Client: The site on the bacterial ribosomal processing cysteine protease Prp mixes greasy helix and strand surfaces with acidic and basic side chains. How can a nanobody cover the hydrophobic parts without leaving charges badly partnered?

The target: MLEIRILDKKDAICVRAEGHTGYAEEGKDIVCAGVSALLQTLLMWLAEEYGDRLEVEKRKGFLQVTFPAEEKSRFVFSVFLKGLREIERIYSKHLDIKEVKNDV

The starting nanobody: QVQLQESGGGLVQAGGSLRLSCAASGSLSSFFYMGWYRQAPGKEREFVAAILVNGGTFYADSVKGRFTISRDNAKNTVYLQMNSLKPEDTAVYYCAVERPLRLFGLYWGQGTQVTVSS

The two are predicted to dock like this:
């Protein structure tokens, strides 16, 4: 199971992805490939847009990205989240997405 | 499959500079993510800097303005230029790479020691 947790704060969005999709063996896992394409593309856009305002932690089986929350970043993120939610809908045994709004 | 070899570590006085190199056995253009990490004794390995295939870079807050990641695709080498070094930068530095479509599939080098004396 790959777990994605989204914390939507007032001034920042934190996305944490942890685990493994486990749909098929390494190199043949289409669920992993789909999720990876979406998250890697999002990360490229965030890095170009926010530069040193982007916070990233990446290690074995773990990625956490924190970026400024504003109209533009929320709009772009919503497009990627739509794709991720569709993968979750079809492959629910392999991807779990939870949004935690505010706050506090 | 992927072999990474770090070099350029050593002993340096505080305020000094070092340049780390990471030589890859394959083409750098085949990786999505190329990064540097460090691990001090008794601590977890922590992120330092990364460069993406599109040239985008990002840095840990503790090294911003002092460290610069770069790459030379012709030499299949990733660099970490470390300026204004502090004793707190003392660690084993590791190079890591990730392929496209393989989230969390990091390949690691063997590490190079950096020691910053006060």
């Amino acid at each position: 199971m790959l777990e994605i947790r989204i914390l939507d704060k007032k001034d920042a969005i934190c996305v944490r992805a942890e685990g493994h999709t486990g749909y098929a063996e390494e190199g043949k896992d289409i669920v992993c490939a789909g999720v990876s394409a979406l998250l890697q593309t999002l990360l490229m856009w965030l890095a170009e847009e926010y530069g040193d305002r982007l916070e990233v932690e990446k290690r074995k089986g773990f990625l956490q990205v924190t970026f400024p929350a504003e109209e533009k970043s929320r709009f772009v993120f919503s497009v990627f989240l739509k794709g991720l939610r569709e993968i979750e809908r079809i492959y629910s045994k392999h991807l779990d997405i939870k949004e935690v709004k505010n706050d506090v | 499959q992927v072999q990474l070899q770090e070099s350029g570590g050593g002993l340096v006085q505080a305020g000094g500079s070092l340049r780390l190199s990471c030589a890859a056995s394959g083409s750098l253009s085949s990786f999505f993510y190329m990064g540097w990490y460090r691990q001090a004794p008794g601590k977890e390995r922590e992120f330092v800097a990364a460069i993406l295939v599109n040239g985008g870079t990002f840095y840990a807050d503790s090294v911003k303005g002092r460290f610069t990641i770069s790459r030379d695709n012709a030499k299949n080498t990733v660099y970490l230029q470390m300026n204004s070094l502090k004793p707190e930068d003392t660690a084993v530095y590791y190079c890591a790479v990730e392929r496209p479509l393989r989230l969390f599939g990091l390949y690691w080098g063997q590490g190079t020691q950096v020691t910053v004396s006060s």

Consultant: That depends on matching each side chain to its surroundings. All structures and binding verdicts here are predictions from modelled interfaces, not measurements. Numbering runs sequentially along each chain rather than following an antibody scheme. Mutations are always in the binder, and each mutant is built on and compared with the running best.

Client: In CDR3, Leu103 lies against target Ser36 and Leu39, its backbone hydrogen-bonding to Ser36. Phe104 nestles among target Leu2, Ala17, Gly61, Phe62 and Leu63. Is L103N/F104Y an upgrade?

Consultant: No, a predicted downgrade. Asn103 only grazes target His20 and Cys32, and Tyr104 moves to target His20 and Glu26. Added polarity probably draws the loop off its hydrophobic seat, though either mutation could be responsible.

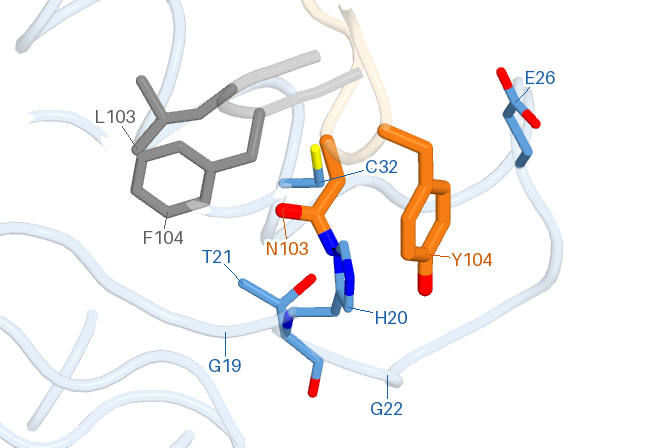
L103N/F104Y near target His20, Glu26 and Cys32, with the old binder laid onto the new pose; old side chains are gray, new ones orange and target residues blue. Here and below, any dashes link polar atoms that lie close in one sampled model; only those that persist from model to model count as bonds in the text.

Client: Binder Leu101 touches target Ala33 and Ala37, and its backbone hydrogen-bonds to target Gln40. Is binding worse or better with L101G?

Consultant: Neither; it is predicted to be about unchanged. Glycine gives up the alanine contacts but keeps the hydrogen bond, suggesting that the backbone matters more here than the side chain. The starting design remains the running best.

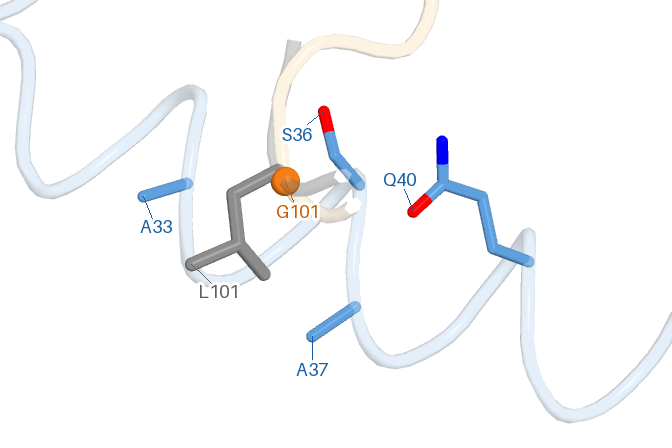
L101G beside target Ala33, Ser36, Ala37 and Gln40.

Client: Phe32 in CDR1 rests on the target helix at Gln40, Leu43 and Met44, and Leu52 in CDR2 shares the last two. Is the F32G/L52F mutant going to bind worse?

Consultant: Yes, far worse by prediction, with no reliable binding arrangement. Removing one ring and adding another next door may spoil the fit over this greasy patch, but the two effects can't be separated.

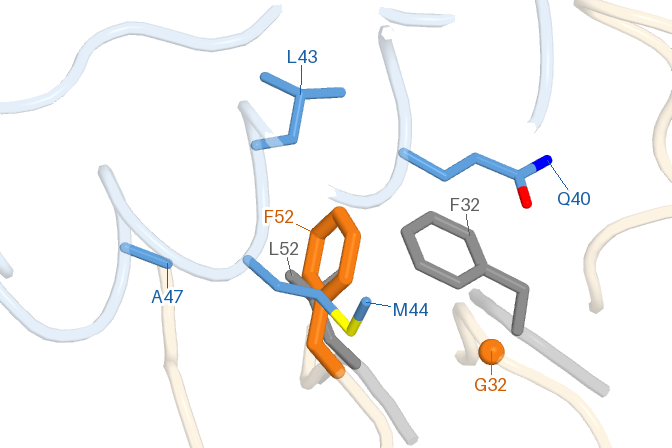
F32G/L52F with target Gln40, Leu43, Met44 and Ala47.

Client: Tell me if F32M/Y33L compromises binding. It replaces that helix-facing phenylalanine and the adjacent Tyr33, which leans on target Lys58.

Consultant: Yes, predicted binding is severely compromised, and the model finds no convincing placement. Both replacements are hydrophobic, so greasiness alone seems insufficient; ring shape may matter at one position or both.

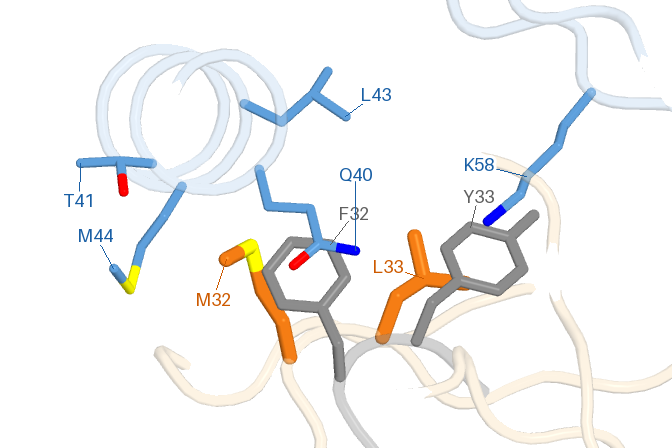
F32M/Y33L with target Gln40, Leu43, Met44 and Lys58.

Client: Binder Arg99 hydrogen-bonds through its backbone to target Gln40, which binder Phe32 also touches. Does F32N/R99M help or hurt?

Consultant: It hurts badly in the prediction, leaving no trustworthy complex to inspect. Methionine could still offer the backbone bond, so I suspect the small, polar asparagine facing target Leu43 and Met44, though that is unproven.

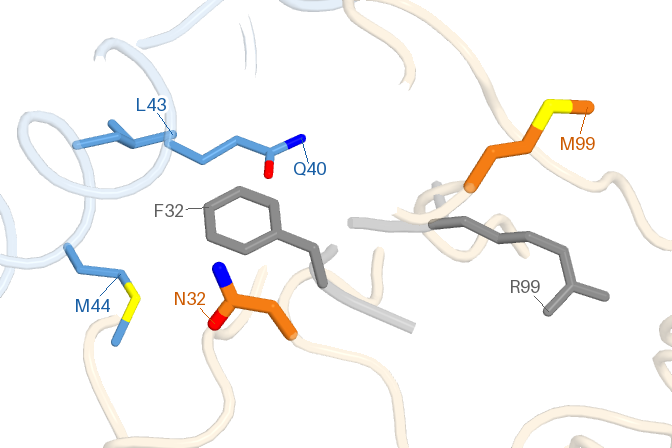
F32N/R99M near target Gln40, Leu43 and Met44.

Client: Asn54 in CDR2 touches target Met44 and hydrogen-bonds to target Glu48. Predict the consequence of F32N/N54K, which also replaces the ring on the helix.

Consultant: Probably much weaker engagement, with the binder's position uncertain. Lysine could in principle pair with target Glu48, but any such benefit fails to rescue this mutant.

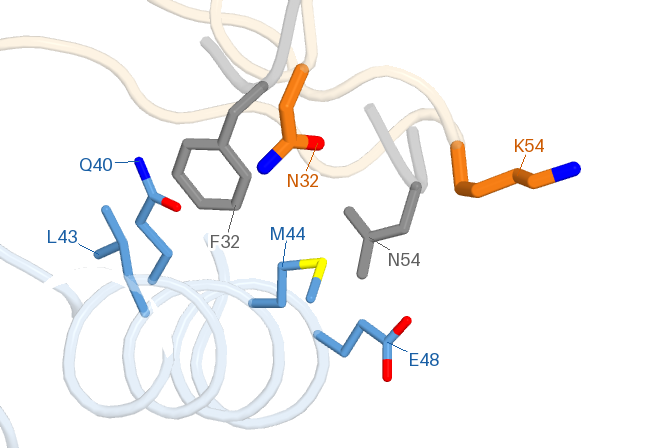
F32N/N54K laid onto the earlier design's pose, with target Gln40, Leu43, Met44 and Glu48.

Client: Is Y33N/L101F an upgrade? It changes the tyrosine on target Lys58 and the leucine over target Ala33 and Ala37.

Consultant: No, a large predicted downgrade, without a dependable docking arrangement. Phenylalanine may be too bulky so close to the helix, or asparagine may unsettle CDR1. The pair doesn't tell us which.

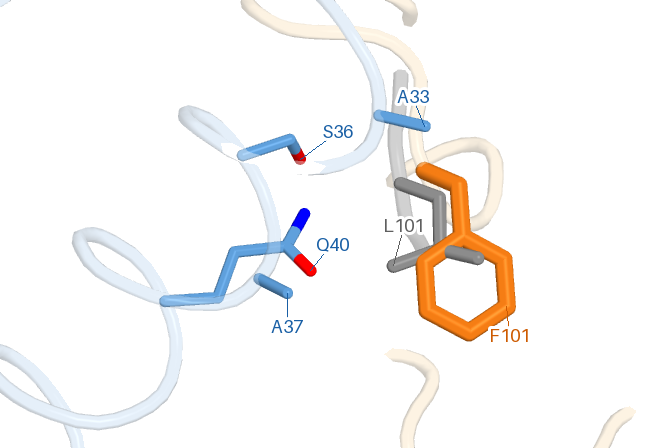
L101F beside target Ala33, Ser36, Ala37 and Gln40.

Client: Binder Leu106 lies along target Lys58 and Arg59. Is binding worse or better with F32Y/L106H, which also adds a hydroxyl to the ring on target Gln40, Leu43 and Met44?

Consultant: Much worse, as modelled, and no placement is convincing. A hydroxyl can be costly to bury without a partner, so even this conservative change might disturb the helix contact. The histidine could also contribute.

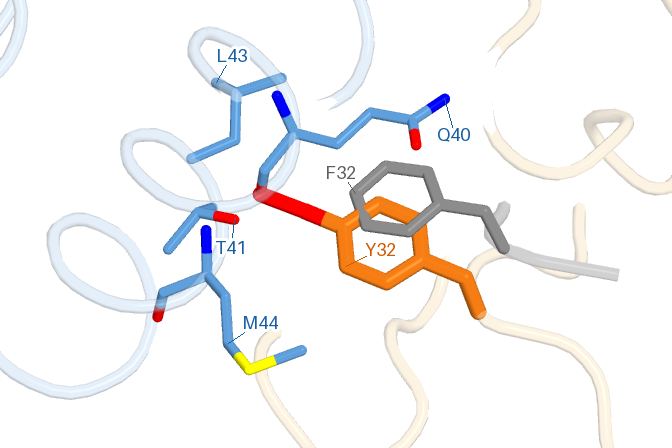
F32Y against target Gln40, Thr41, Leu43 and Met44.

Client: Phe58 in CDR2 covers target Leu43, Ala47 and Val56. Is F58L/L101S, which also shrinks the leucine on the two helix alanines, going to bind worse?

Consultant: No, about equally, by prediction. Binder Leu58 reaches the same three residues, while Ser101 keeps target Ala33 and the backbone bond to Gln40. Both positions seem to tolerate something smaller. We stay with the starting design.

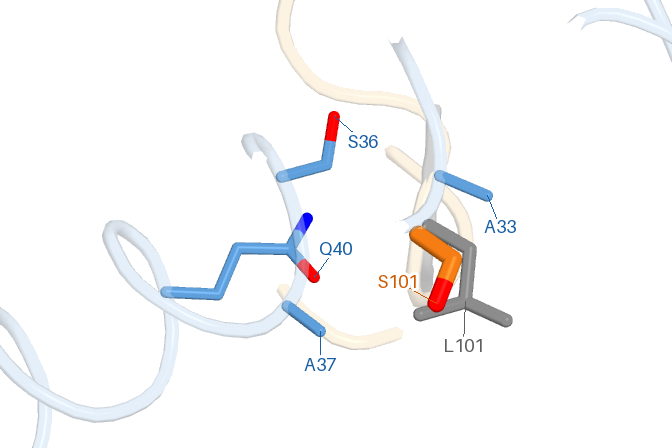
L101S beside target Ala33, Ser36, Ala37 and Gln40.

Client: Gly56 in CDR2 just brushes target Ala47, and Gly105 in CDR3 has no consistent partner. Tell me if G56A/G105Y compromises binding.

Consultant: It doesn't; it strengthens predicted binding, and becomes the running best. Ala56 still only brushes the target, but Tyr105 settles against target His20 and Glu26, and binder Tyr107 gains a hydrogen bond to Glu26. Binder Lys64 loses its bond to the backbone of target Asp52. A ring covering unused surface is the likelier source of the gain, though neither mutation is tested alone.

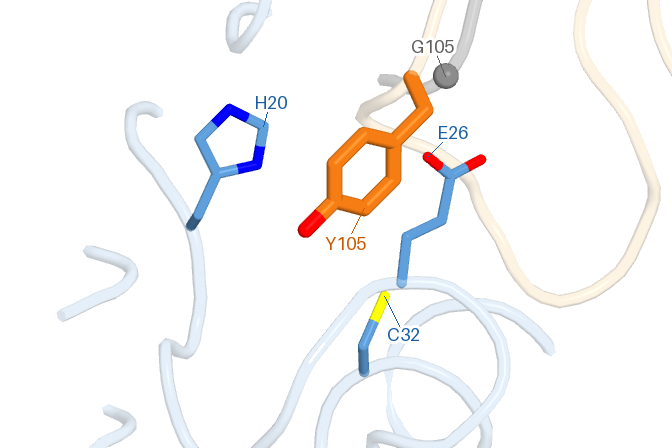
G105Y with target His20, Glu26 and Cys32.

Client: On that new background, does F32Y/L101E help or hurt? The old side chains sit on the same target helix, Phe32 at Gln40, Leu43 and Met44, and Leu101 at Ala33 and Ala37.

Consultant: It hurts greatly, the prediction says, and no credible complex emerges. Glutamate brings a charge to a nonpolar spot near acidic target Glu26. Tyrosine at binder position 32 has already appeared in one poor pairing, so either could be at fault.

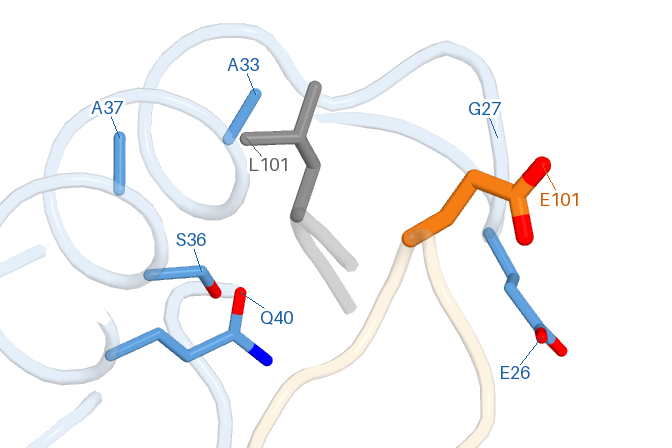
L101E laid onto the earlier design's pose, with target Glu26, Ala33, Ala37 and Gln40.

Client: Predict the consequence of Y33K alone, replacing the ring that leans on target Lys58.

Consultant: Probably far weaker engagement. Lys33 still touches target Lys58, putting two positive charges together. Binder Tyr37 loses its hydrogen bond to that residue's backbone, and binder Leu103 loses target Leu39 and Leu63. Repulsion is the likely cause, with effects spreading across the interface.

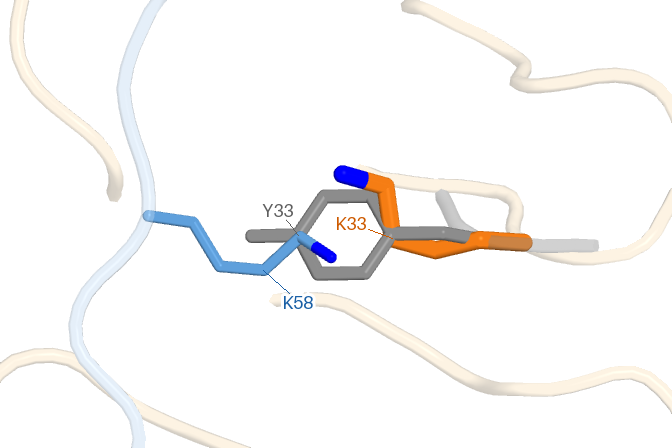
Y33K next to target Lys58.

Client: Is L106E an upgrade? That leucine starts out alongside target Lys58 and Arg59.

Consultant: Yes, a large predicted upgrade, and the new running best. Glu106 forms a salt bridge with target Lys58, lies against Lys60 and hydrogen-bonds to the backbone of Gly61. Binder Phe104 also picks up target Glu18, while Leu103 loses target Leu63. An acid plausibly suits this basic stretch much better than leucine does.

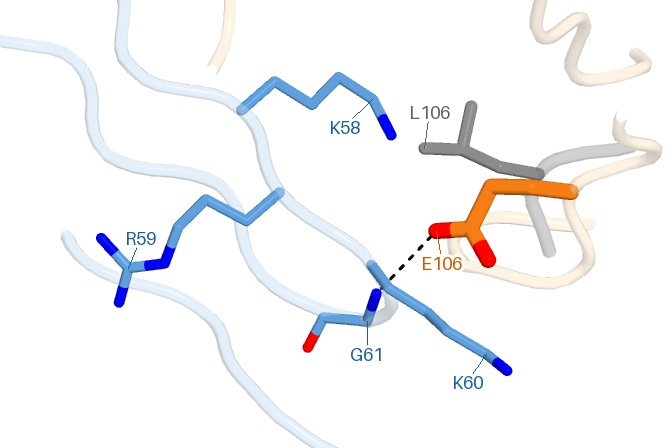
L106E with target Lys58, Arg59, Lys60 and Gly61.

Client: Is binding worse or better with L103N alone? The leucine contacts target Ser36 and Leu39, with a backbone bond to Ser36.

Consultant: Worse, according to the model. Asn103 keeps Ser36 and adds a hydrogen bond to target Gln40, but lets go of Leu39. Binder Tyr37 also loses its bond to the backbone of target Lys58. The new polar contact apparently can't repay the lost hydrophobic one, so Leu103 stays.

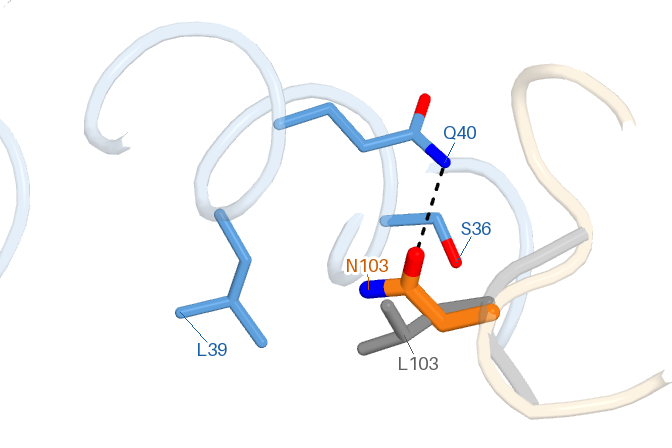
L103N beside target Ser36, Leu39 and Gln40.

Client: Binder Tyr33 rests on target Lys58, and binder Phe58 now covers target Ala47, Leu54 and Val56. Is Y33S/F58L going to bind worse?

Consultant: No, it is expected to bind better, and becomes the running best. Ser33 has no steady partner, and Leu58 sits on target Leu43 and Val56. Binder Phe47 now meets target Lys58, Ala56 settles on target Ala47, and Lys64 regains its bond to target Asp52. However, the Tyr37 hydrogen bond and Glu106 salt bridge both go.

Smaller side chains may let the binder reseat, but the contacts don't clearly explain the gain or credit either mutation. The tyrosine is evidently dispensable here, which supports charge as the trouble with Y33K.

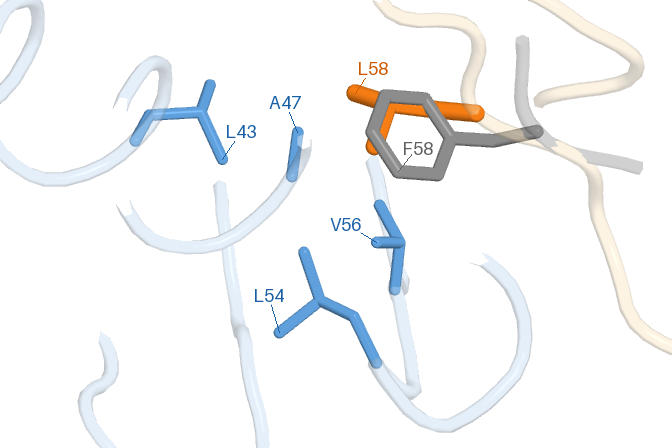
F58L with target Leu43, Ala47, Leu54 and Val56.

Client: Binder Leu52 touches target Leu43 and Met44, and Phe104 sits among target Leu2, Ala17, Glu18, Gly61, Phe62 and Leu63. Tell me if L52P/F104L compromises binding.

Consultant: Yes, predicted binding is heavily compromised. Pro52 hardly reaches target Met44, Leu104 falls short of target Leu2, and binder Glu106 loses target Lys60 and Gly61. Both hydrophobic patches seem less well filled, and proline may also distort CDR2.

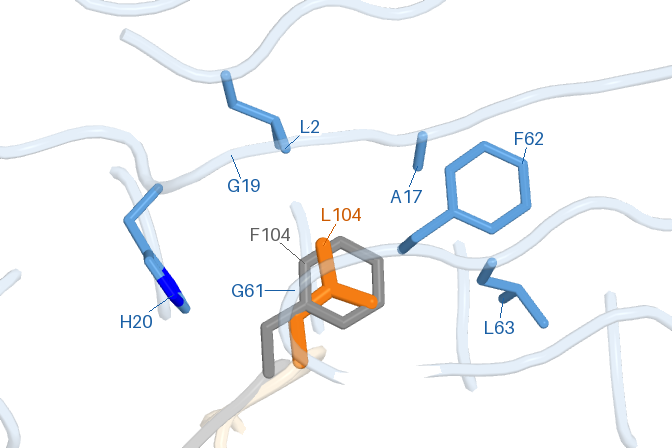
F104L with target Leu2, Ala17, Gly61, Phe62 and Leu63.

Client: Which design comes out best overall?

Consultant: The one carrying Y33S/G56A/F58L/G105Y/L106E. It is predicted to bind far better than the start, with a confidently modelled interface.

Its sequence: QVQLQESGGGLVQAGGSLRLSCAASGSLSSFFSMGWYRQAPGKEREFVAAILVNGATLYADSVKGRFTISRDNAKNTVYLQMNSLKPEDTAVYYCAVERPLRLFYEYWGQGTQVTVSS

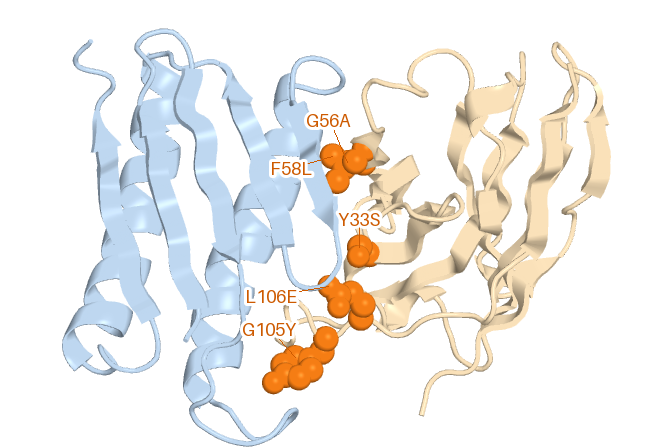
The whole final complex, target pale blue and binder pale orange, with side chains that differ from the start as orange spheres.

Client: So what does this target want from a binder?

Consultant: The predictions favor a hydrophobic core: binder Phe32 and Leu52 on target Leu43 and Met44, Leu103 on target Leu39, and Phe104 reaching target Leu2, Phe62 and Leu63. Every mutant replacing Phe32 fares far worse, although each carries a second mutation. Binder positions 99, 101 and 103 supply backbone hydrogen bonds to target Gln40 and Ser36.

Around that core, they favor acids at binder positions 98 and 106, facing the target's lysines, and probably a tyrosine at 105 against target His20 and Glu26. Serine at binder position 33 works alongside leucine at 58, and 101 tolerates small, neutral residues.

They argue against a positive charge beside target Lys58 and against trading the leucine at binder position 103 for asparagine. More tentatively, avoid an aromatic ring or an acid at 101, and keep the side chains at 52 and 104 as they are.